# Interface changes in a nanobody designed against TusB

The target is the sulfurtransferase TusB from Gammaproteobacteria. The nanobody is modelled against a site made of helices, a loop and a strand, where nonpolar side chains lie among acidic ones and exposed backbone.

Target sequence: MILHTVNKPPSHAALSDCLAVMASDDLMLLIEDGVYCLHEVSGDSRVHVLTPDLEARGLWDRLPAELTAVDYAGFVGLCTRVNKIKTWA

Starting nanobody: QVQLVESGGGLVRTGGSLRLSCAASGSVLSSNRVKWYRQAPGLQREWIATIAKDGKTEYASSVEGRFTGSRENEETVYLYLNNLEPEDTAVYYCEVLVRSTATDYWGQGTQVTVSS

Predicted starting complex, target first:
């Protein structure tokens, strides 16, 4: 199980590259500018969004109903559930 | 210190119904969207419903038409579970995303068990 972090907006290849290699039991966390990808991945239950980055970019009210958000404590929790963390920048 | 308390779980037969409650003091629930999740043994936690501040609701396809979320008052939100099936057996959680601190809070959960 790998936690994939994406910190680039949808105009960057990071999201599409990540999705191409993610296993079905992997997790994704959108951080920093990666939170702008929220519409592209809203239906994917593997995907999470970091709440401070969501609020900082004015996207709080744009969070899709099904997309799970986590705070920093939740981010640490995700890190403890996985064998590896891979960054897509 | 936000504390969410779920209640209303229990044992019910296939085809039965339950009403789950999510409670918190103050305006935490009324000021923020509230989400319901469930986790069956050995599975990942599954989003099932979102209740917006204005009371509008959205549901996962697995429960749409059978489950109904509603706001009761400033401190209580309900999830009505109808036409329950054994696959609905899980611990049910409410979650609130608090905008002012960019923090999410979870309850300890309430067990729902559906027997044949």
């Amino acid at each position: 199980m790998i936690l994939h972090t994406v910190n680039k907006p949808p105009s960057h290849a990071a999201l599409s590259d990540c999705l191409a290699v993610m296993a079905s039991d992997d997790l994704m966390l959108l951080i920093e500018d990666g939170v702008y990808c929220l519409h592209e991945v809203s239906g994917d239950s593997r995907v999470h969004v970091l709440t401070p980055d969501l609020e900082a970019r004015g996207l709080w009210d744009r969070l899709p109903a099904e997309l799970t958000a986590v705070d920093y404590a939740g981010f640490v929790g995700l890190c403890t559930r996985v064998n590896k963390i891979k960054t897509w920048a | 210190q936000v504390q969410l308390v779920e209640s209303g779980g229990g044992l019910v037969r296939t085809g039965g119904s339950l009403r789950l409650s999510c409670a918190a003091s103050g305006s935490v629930l009324s000021s923020n969207r509230v989400k319901w999740y469930r986790q069956a043994p050995g599975l990942q936690r599954e989003w099932i419903a979102t209740i917006a501040k204005d009371g509008k609701t959205e549901y996962a396809s697995s429960v749409e038409g059978r489950f109904t979320g509603s706001r009761e008052n400033e401190e209580t939100v309900y999830l009505y579970l109808n036409n329950l099936e054994p696959e609905d057996t899980a611990v049910y959680y409410c979650e609130v995303l608090v905008r002012s601190t960019a923090t999410d809070y979870w309850g300890q959960g309430t067990q729902v068990t559906v027997s044949s």

All structures and binding outcomes here are computed, and none has been tested experimentally. Numbering is sequential along each chain and follows no antibody scheme. Each candidate changes the binder and is compared with the running best, initially the starting nanobody.

## CDR1 and the target loop

The first candidate, Lys35Asn, replaces a lysine that hydrogen bonds to the backbone of target Ala65 and Leu67. Predicted binding is greatly reduced, and the complex cannot be modelled reliably. Asparagine is probably too short to reach that backbone.

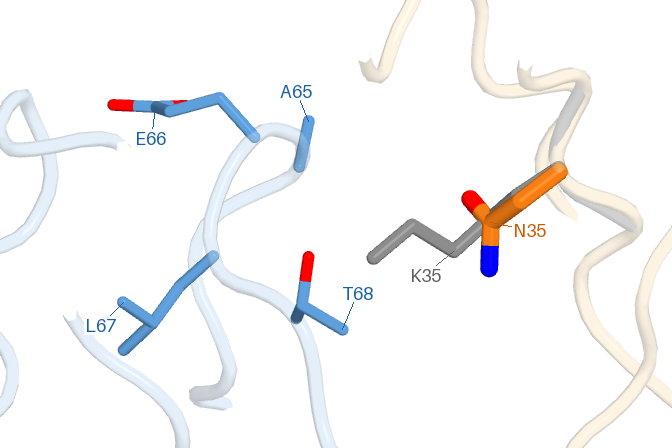
Lys35Asn overlaid on the earlier pose, with the old side chain gray, the new one orange and target Ala65 to Thr68 blue. Throughout, dashed lines are the polar contacts of just the one model drawn; the text goes by what most predictions agree on, which may be fewer bonds.

Lys35Trp puts an aromatic ring in place of the same backbone-bonding lysine. This is predicted to be severely damaging. No dependable pose emerges, suggesting that bulk cannot substitute for a flexible chain with a charged tip.

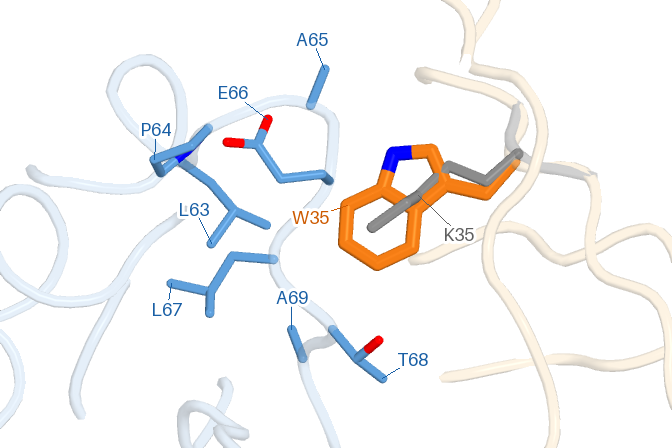
Lys35Trp overlaid on the earlier pose, beside target Leu63 to Ala69.

## CDR3 and the surface around target Trp60

Arg99Leu is paired with Ala102Leu. The arginine lies against target Glu55 and Trp60 and forms salt bridges with Glu55 and Asp61, while the alanine touches target Thr51 and bonds to it through its backbone. The pair gives a much poorer predicted binder with an uncertain placement. Lost charge pairing is a plausible cause, although this candidate does not separate the changes.

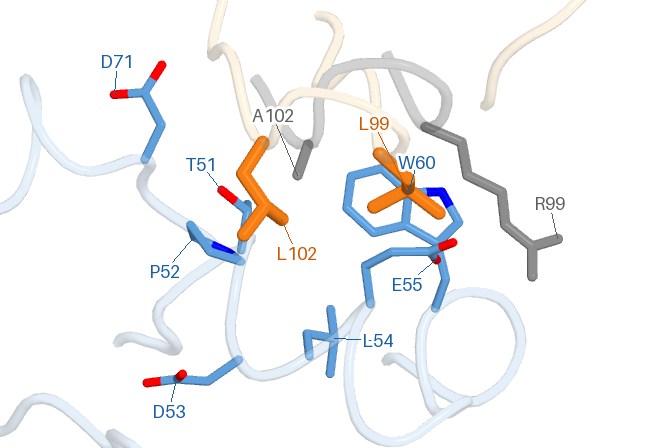
Arg99Leu and Ala102Leu overlaid on the earlier pose, near target Thr51, Glu55 and Trp60.

Leu97Lys alters a residue resting on target Trp60 and Ala69. It is predicted to destabilize the complex strongly, leaving no reliable binding mode. Burying a charge against this nonpolar patch is likely to be costly.

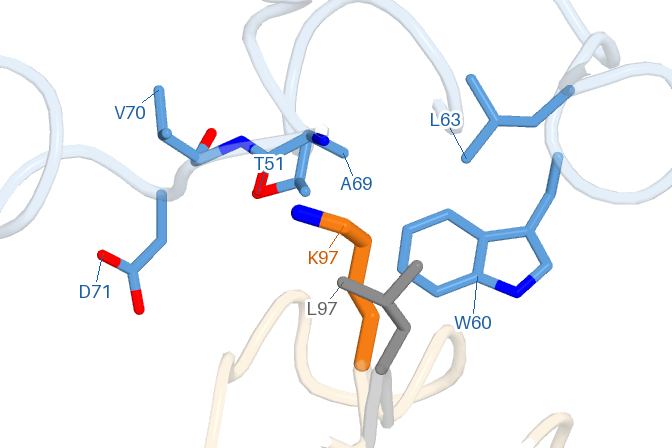
Leu97Lys overlaid on the earlier pose, beside target Trp60 and Ala69.

Leu97Val and Ala102Leu together shorten the side chain on target Trp60 and Ala69 and lengthen the one on target Thr51. Predicted binding is improved, and both changes enter the running best. Binder Val97 keeps both partners, while Leu102 retains the Thr51 contacts and also reaches target Pro52, Glu55 and Trp60. This wider packing may explain the gain. Elsewhere, binder Gln44 gains a hydrogen bond to target Arg81, while binder Arg33 loses its bond to target Trp60 and the backbone of binder Asp104 releases target Asp71.

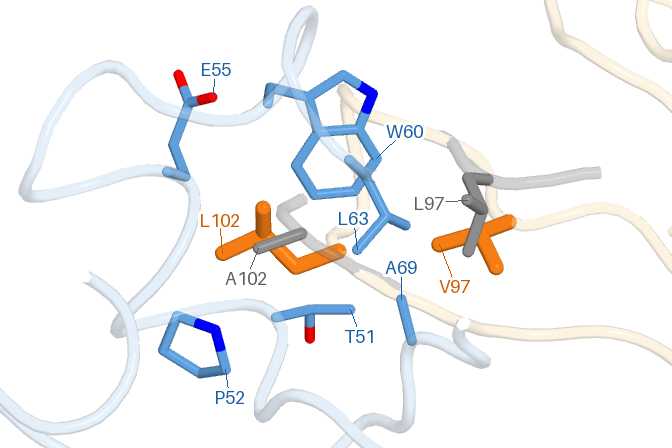
Leu97Val and Ala102Leu with target Thr51, Pro52, Glu55, Trp60 and Ala69.

Leu102Tyr enlarges the side chain now spanning target Thr51, Pro52, Glu55 and Trp60. The modelled interface deteriorates sharply, and the pose becomes uncertain. The rigid ring may not fit a space that accommodates leucine.

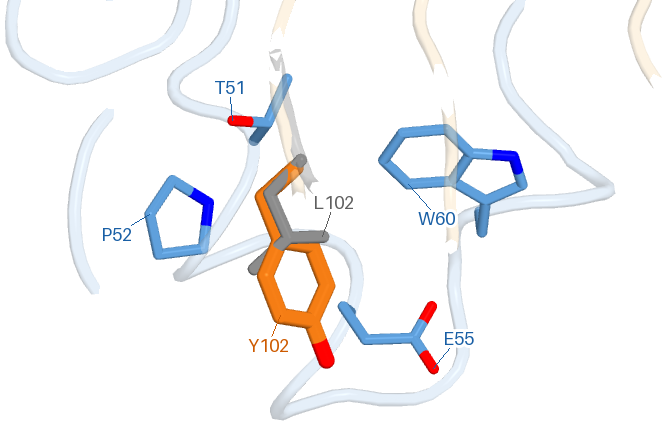
Leu102Tyr with target Thr51, Pro52, Glu55 and Trp60.

## CDR3 along the target strand and helices

Asp104Val removes a carboxylate that hydrogen bonds to the backbone of target Asp71 but also sits near its negative charge. The change is predicted to be highly advantageous and is carried forward. Valine packs against target Val70 and Asp71, and its backbone bonds to Asp71. Relief of repulsion and added packing probably both contribute.

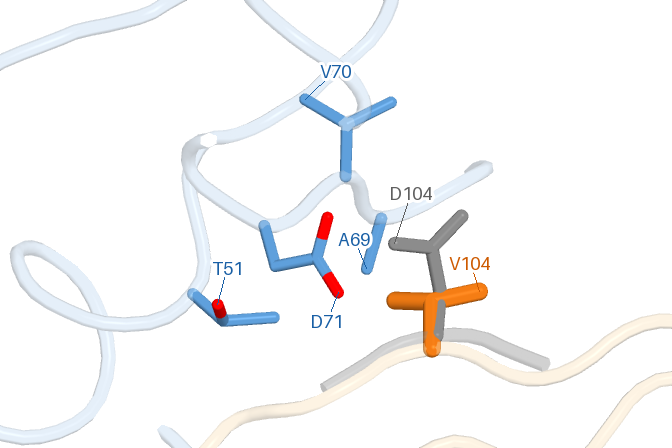
Asp104Val with target Ala69, Val70 and Asp71.

Val104Ser exchanges that valine on target Val70 and Asp71 for a small polar residue. Predicted binding is reduced. Serine only grazes target Ala69 to Asp71, which suggests that this position benefits from nonpolar contact as well as neutrality.

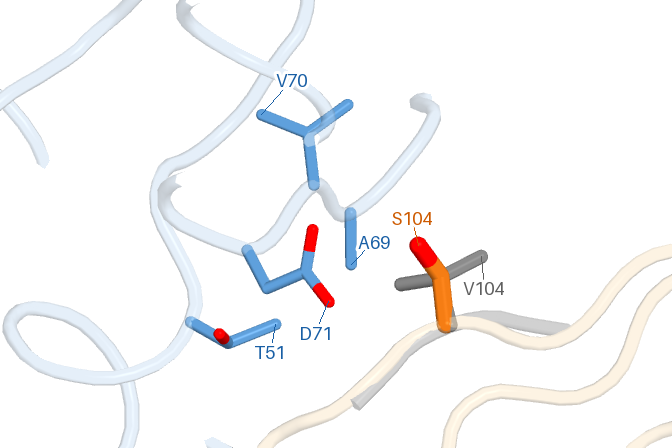
Val104Ser with target Ala69, Val70 and Asp71.

Glu95Leu replaces a glutamate in marginal contact with target Thr68 and Ala69. The candidate is a poorer predicted binder. Leucine finds no lasting partner, binder Arg33 shifts its backbone bonding from target Pro64 to Trp60, and binder Val104 gains contact with target Ala69. These shifts do not clearly explain the loss.

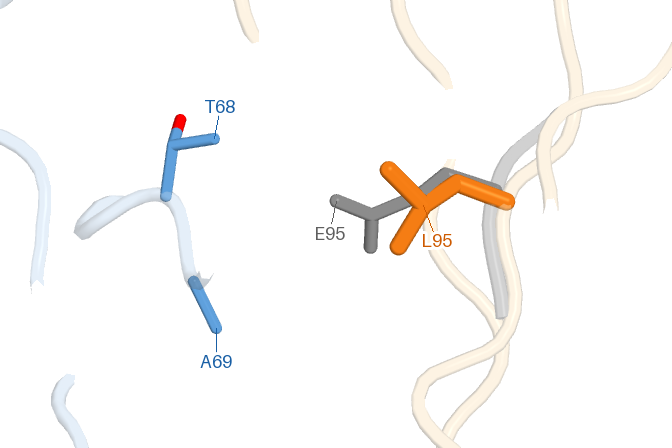
Glu95Leu with target Thr68 and Ala69.

Arg99Ser shortens the residue that covers target Trp60 and pairs with target Glu55 and Asp61. Predicted binding falls steeply, and no convincing complex forms in the model. Serine presumably lacks both the reach and the charge for this acidic patch.

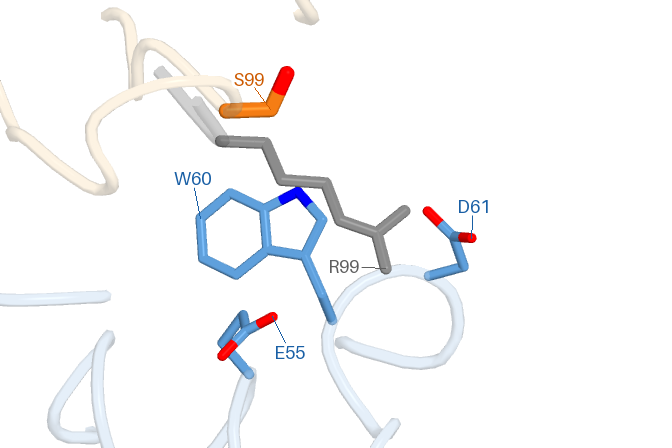
Arg99Ser with target Glu55, Trp60 and Asp61.

## CDR2 and its neighbours across the interface

In CDR2, Thr50His changes a residue that touches target Ala65 and hydrogen bonds to its backbone. The modelled interface improves, making this the running best. Histidine keeps the packing without the bond. Binder Arg33 trades bonds to the backbone of target Leu63 and Pro64 for that of Trp60, binder Val104 gains target Ala69, and binder Trp47 loses its bond to target Ala65. The benefit may come from a resettling of the interface, but the contacts leave the cause unclear.

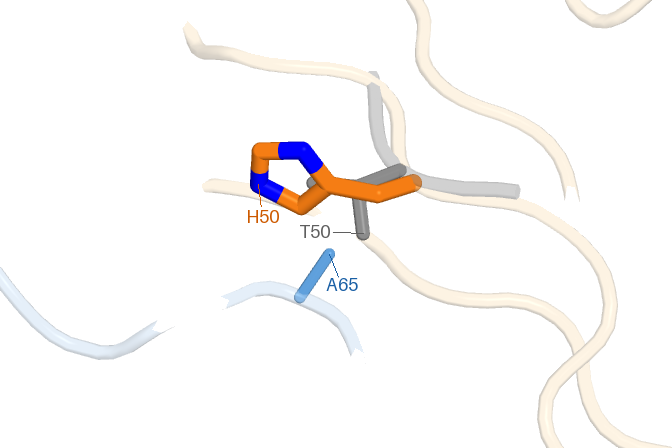
Thr50His with target Ala65.

Leu102Lys and Val104Tyr alter the CDR3 residues that cover target Pro52, Glu55 and Trp60 and target Ala69 to Asp71, respectively. Together they are predicted to be very damaging, and the nanobody cannot be placed with confidence. A charge in a packing position, an oversized ring or both could be responsible.

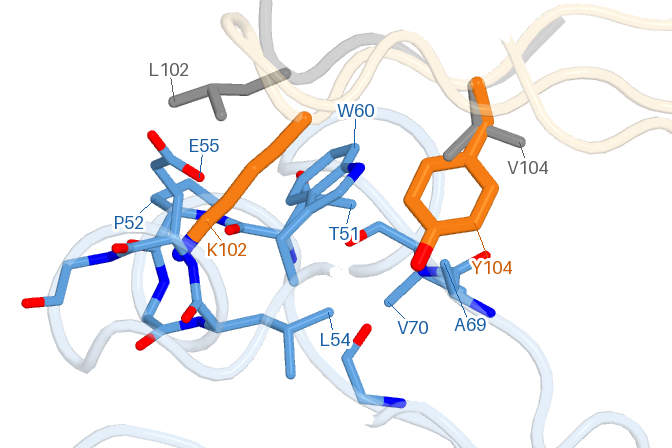
Leu102Lys and Val104Tyr overlaid on the earlier pose, near target Pro52, Glu55, Trp60, Ala69 and Val70.

Arg33Ile replaces the CDR1 side chain that hydrogen bonds to the backbone of target Trp60. This is predicted to destabilize the complex. Isoleucine makes no persistent contact, although binder Trp47 regains its bond to target Ala65. A long hydrogen bond donor seems better suited here.

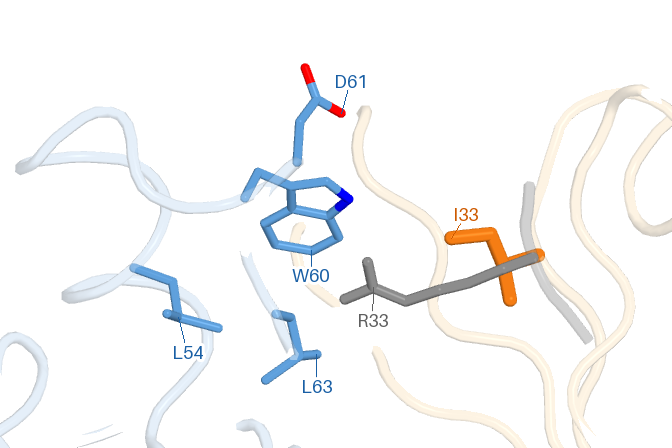
Arg33Ile with target Leu54, Trp60, Asp61 and Leu63.

Glu95Phe places a ring where glutamate just brushes target Thr68 and Ala69. Predicted binding is greatly reduced. Phenylalanine packs against Thr68, and binder Gln44 and Trp47 gain bonds to the backbone of target Ser24 and Ala65. However, binder Val97 and Arg99 lose their packing against target Ala69 and Glu55, respectively, so the ring may push CDR3 out of position.

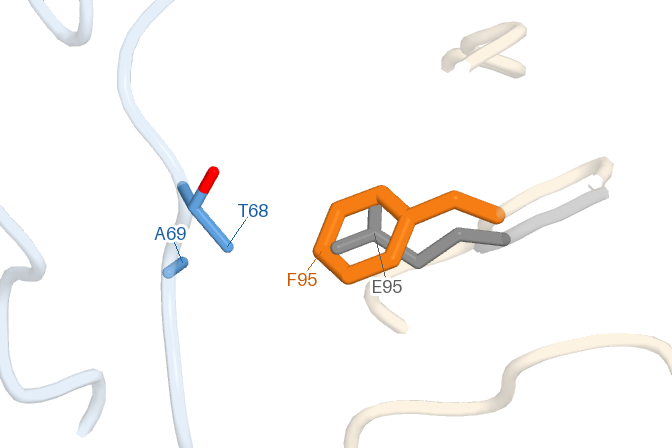
Glu95Phe with target Thr68 and Ala69.

Glu58Phe makes the same exchange in CDR2, at a residue that only skims target Ala65. The result is a far poorer predicted binder. Phenylalanine touches Ala65 just as lightly, so the contacts offer no explanation.

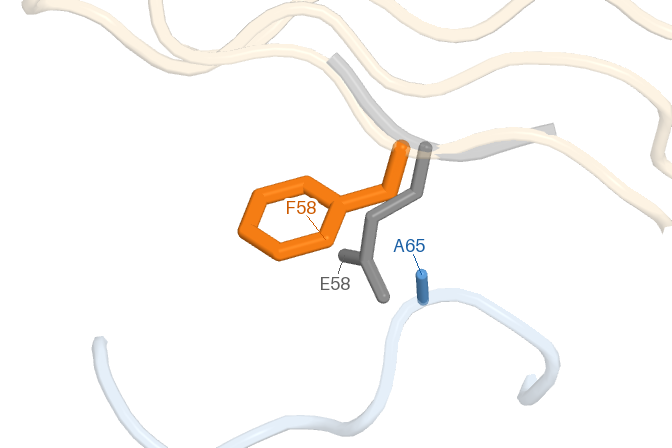
Glu58Phe with target Ala65.

## CDR1 and CDR3 at target Trp60

Arg33Gln with Arg99Ile replaces both the arginine bonded to the backbone of target Trp60 and the one paired with target Glu55 and Asp61. The modelled interface deteriorates severely, with no trustworthy pose. Removing positive charge opposite an acidic surface is a likely cause, though each change's share is unknown.

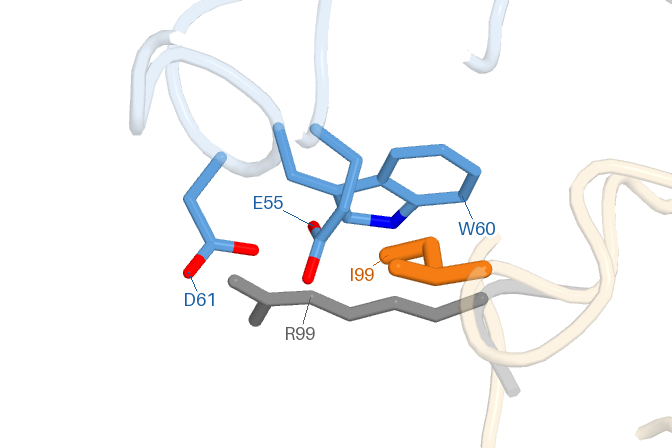
Arg99Ile overlaid on the earlier pose, beside target Glu55, Trp60 and Asp61.

Arg33Ala with Arg99Lys removes the same backbone donor while keeping a positive charge at the salt-bridging position. The combination is predicted to be strongly damaging. Alanine has no stable contact, and lysine rests on target Trp60 without the salt bridges, while binder Trp47 regains its bond to target Ala65. Arginine's broad guanidinium group may matter beyond its charge, but the lysine is not tested alone.

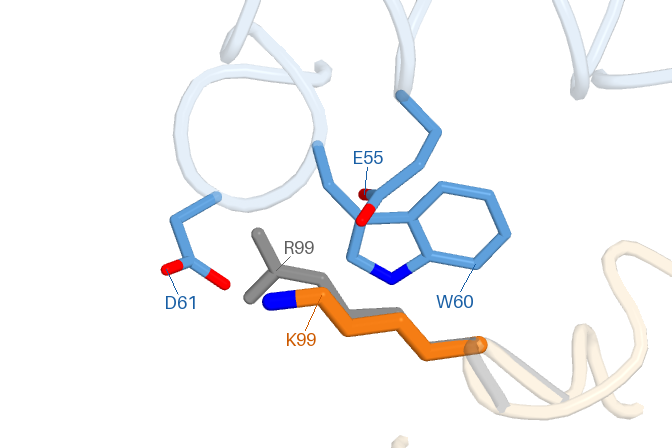
Arg99Lys with target Glu55, Trp60 and Asp61.

Leu102Ala restores the starting residue where leucine meets target Pro52, Glu55 and Trp60. Predicted binding drops sharply. Alanine keeps the backbone bond to target Thr51 and touches Thr51 and Trp60, but misses Pro52 and Glu55. This reversal isolates the leucine's contribution, which probably comes from its wider packing.

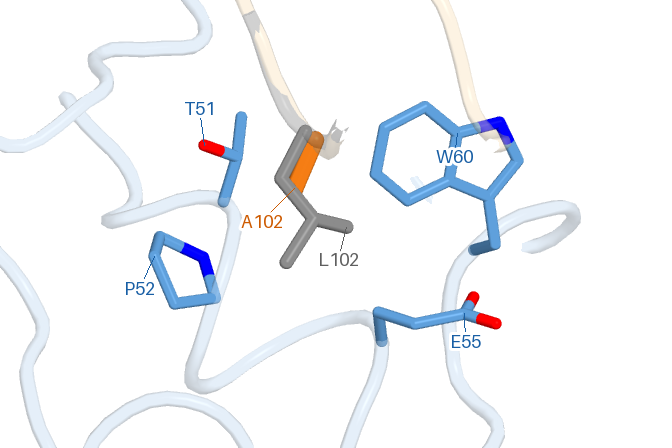
Leu102Ala with target Thr51, Pro52, Glu55 and Trp60.

Arg33Met substitutes a long, neutral chain for the donor to the backbone of target Trp60. It is predicted to destabilize the complex greatly. Methionine holds no consistent contact, and binder Arg99 loses packing against target Glu55, although binder Trp47 again bonds to target Ala65. Length without a charged donor group appears insufficient.

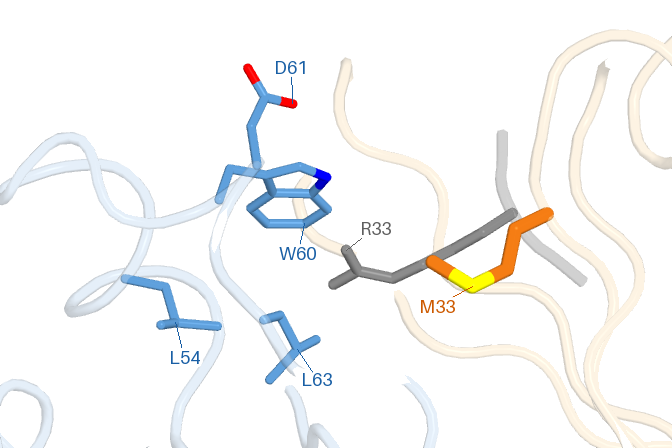
Arg33Met with target Leu54, Trp60, Asp61 and Leu63.

## The whole interface

The best design overall carries Thr50His, Leu97Val, Ala102Leu and Asp104Val. It is a much better predicted binder than the starting nanobody, and its interface is modelled with confidence.

Final nanobody: QVQLVESGGGLVRTGGSLRLSCAASGSVLSSNRVKWYRQAPGLQREWIAHIAKDGKTEYASSVEGRFTGSRENEETVYLYLNNLEPEDTAVYYCEVVVRSTLTVYWGQGTQVTVSS

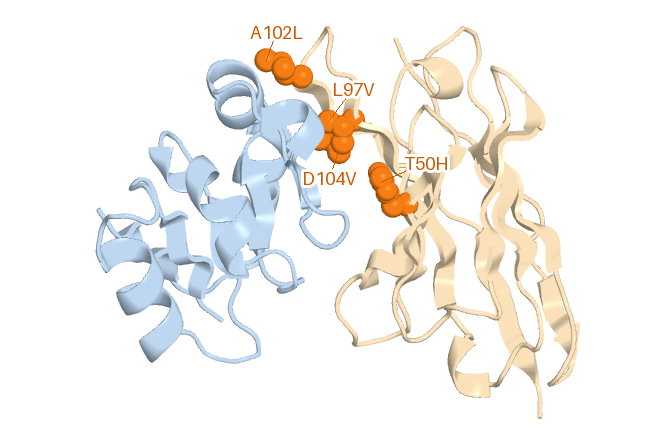
The final complex, with the target pale blue, the binder pale orange and side chains that differ from the start as orange spheres.

Against this target, the predictions favor medium-sized aliphatic side chains in CDR3: binder Val97 on target Trp60 and Ala69, Leu102 across target Pro52, Glu55 and Trp60, and Val104 along target Ala69 to Asp71. They also favor long basic residues around this patch, with binder Arg99 pairing with target Glu55 and Asp61, and binder Arg33 and Lys35 bonding to target backbone. Binder His50 and Trp47 cover target Ala65, and binder Tyr37 engages target Thr68, although the tryptophan and tyrosine are never varied.

The predictions argue against replacing those basic residues, placing an acid beside target Asp71, or putting a lysine at binder position 97. Size also appears to matter, since alanine and tyrosine both fall far short of leucine at binder position 102, and serine falls short of valine at 104. Binder Glu58 and Glu95 are best retained despite their scant contacts, because every hydrophobic replacement tried there reduces predicted binding.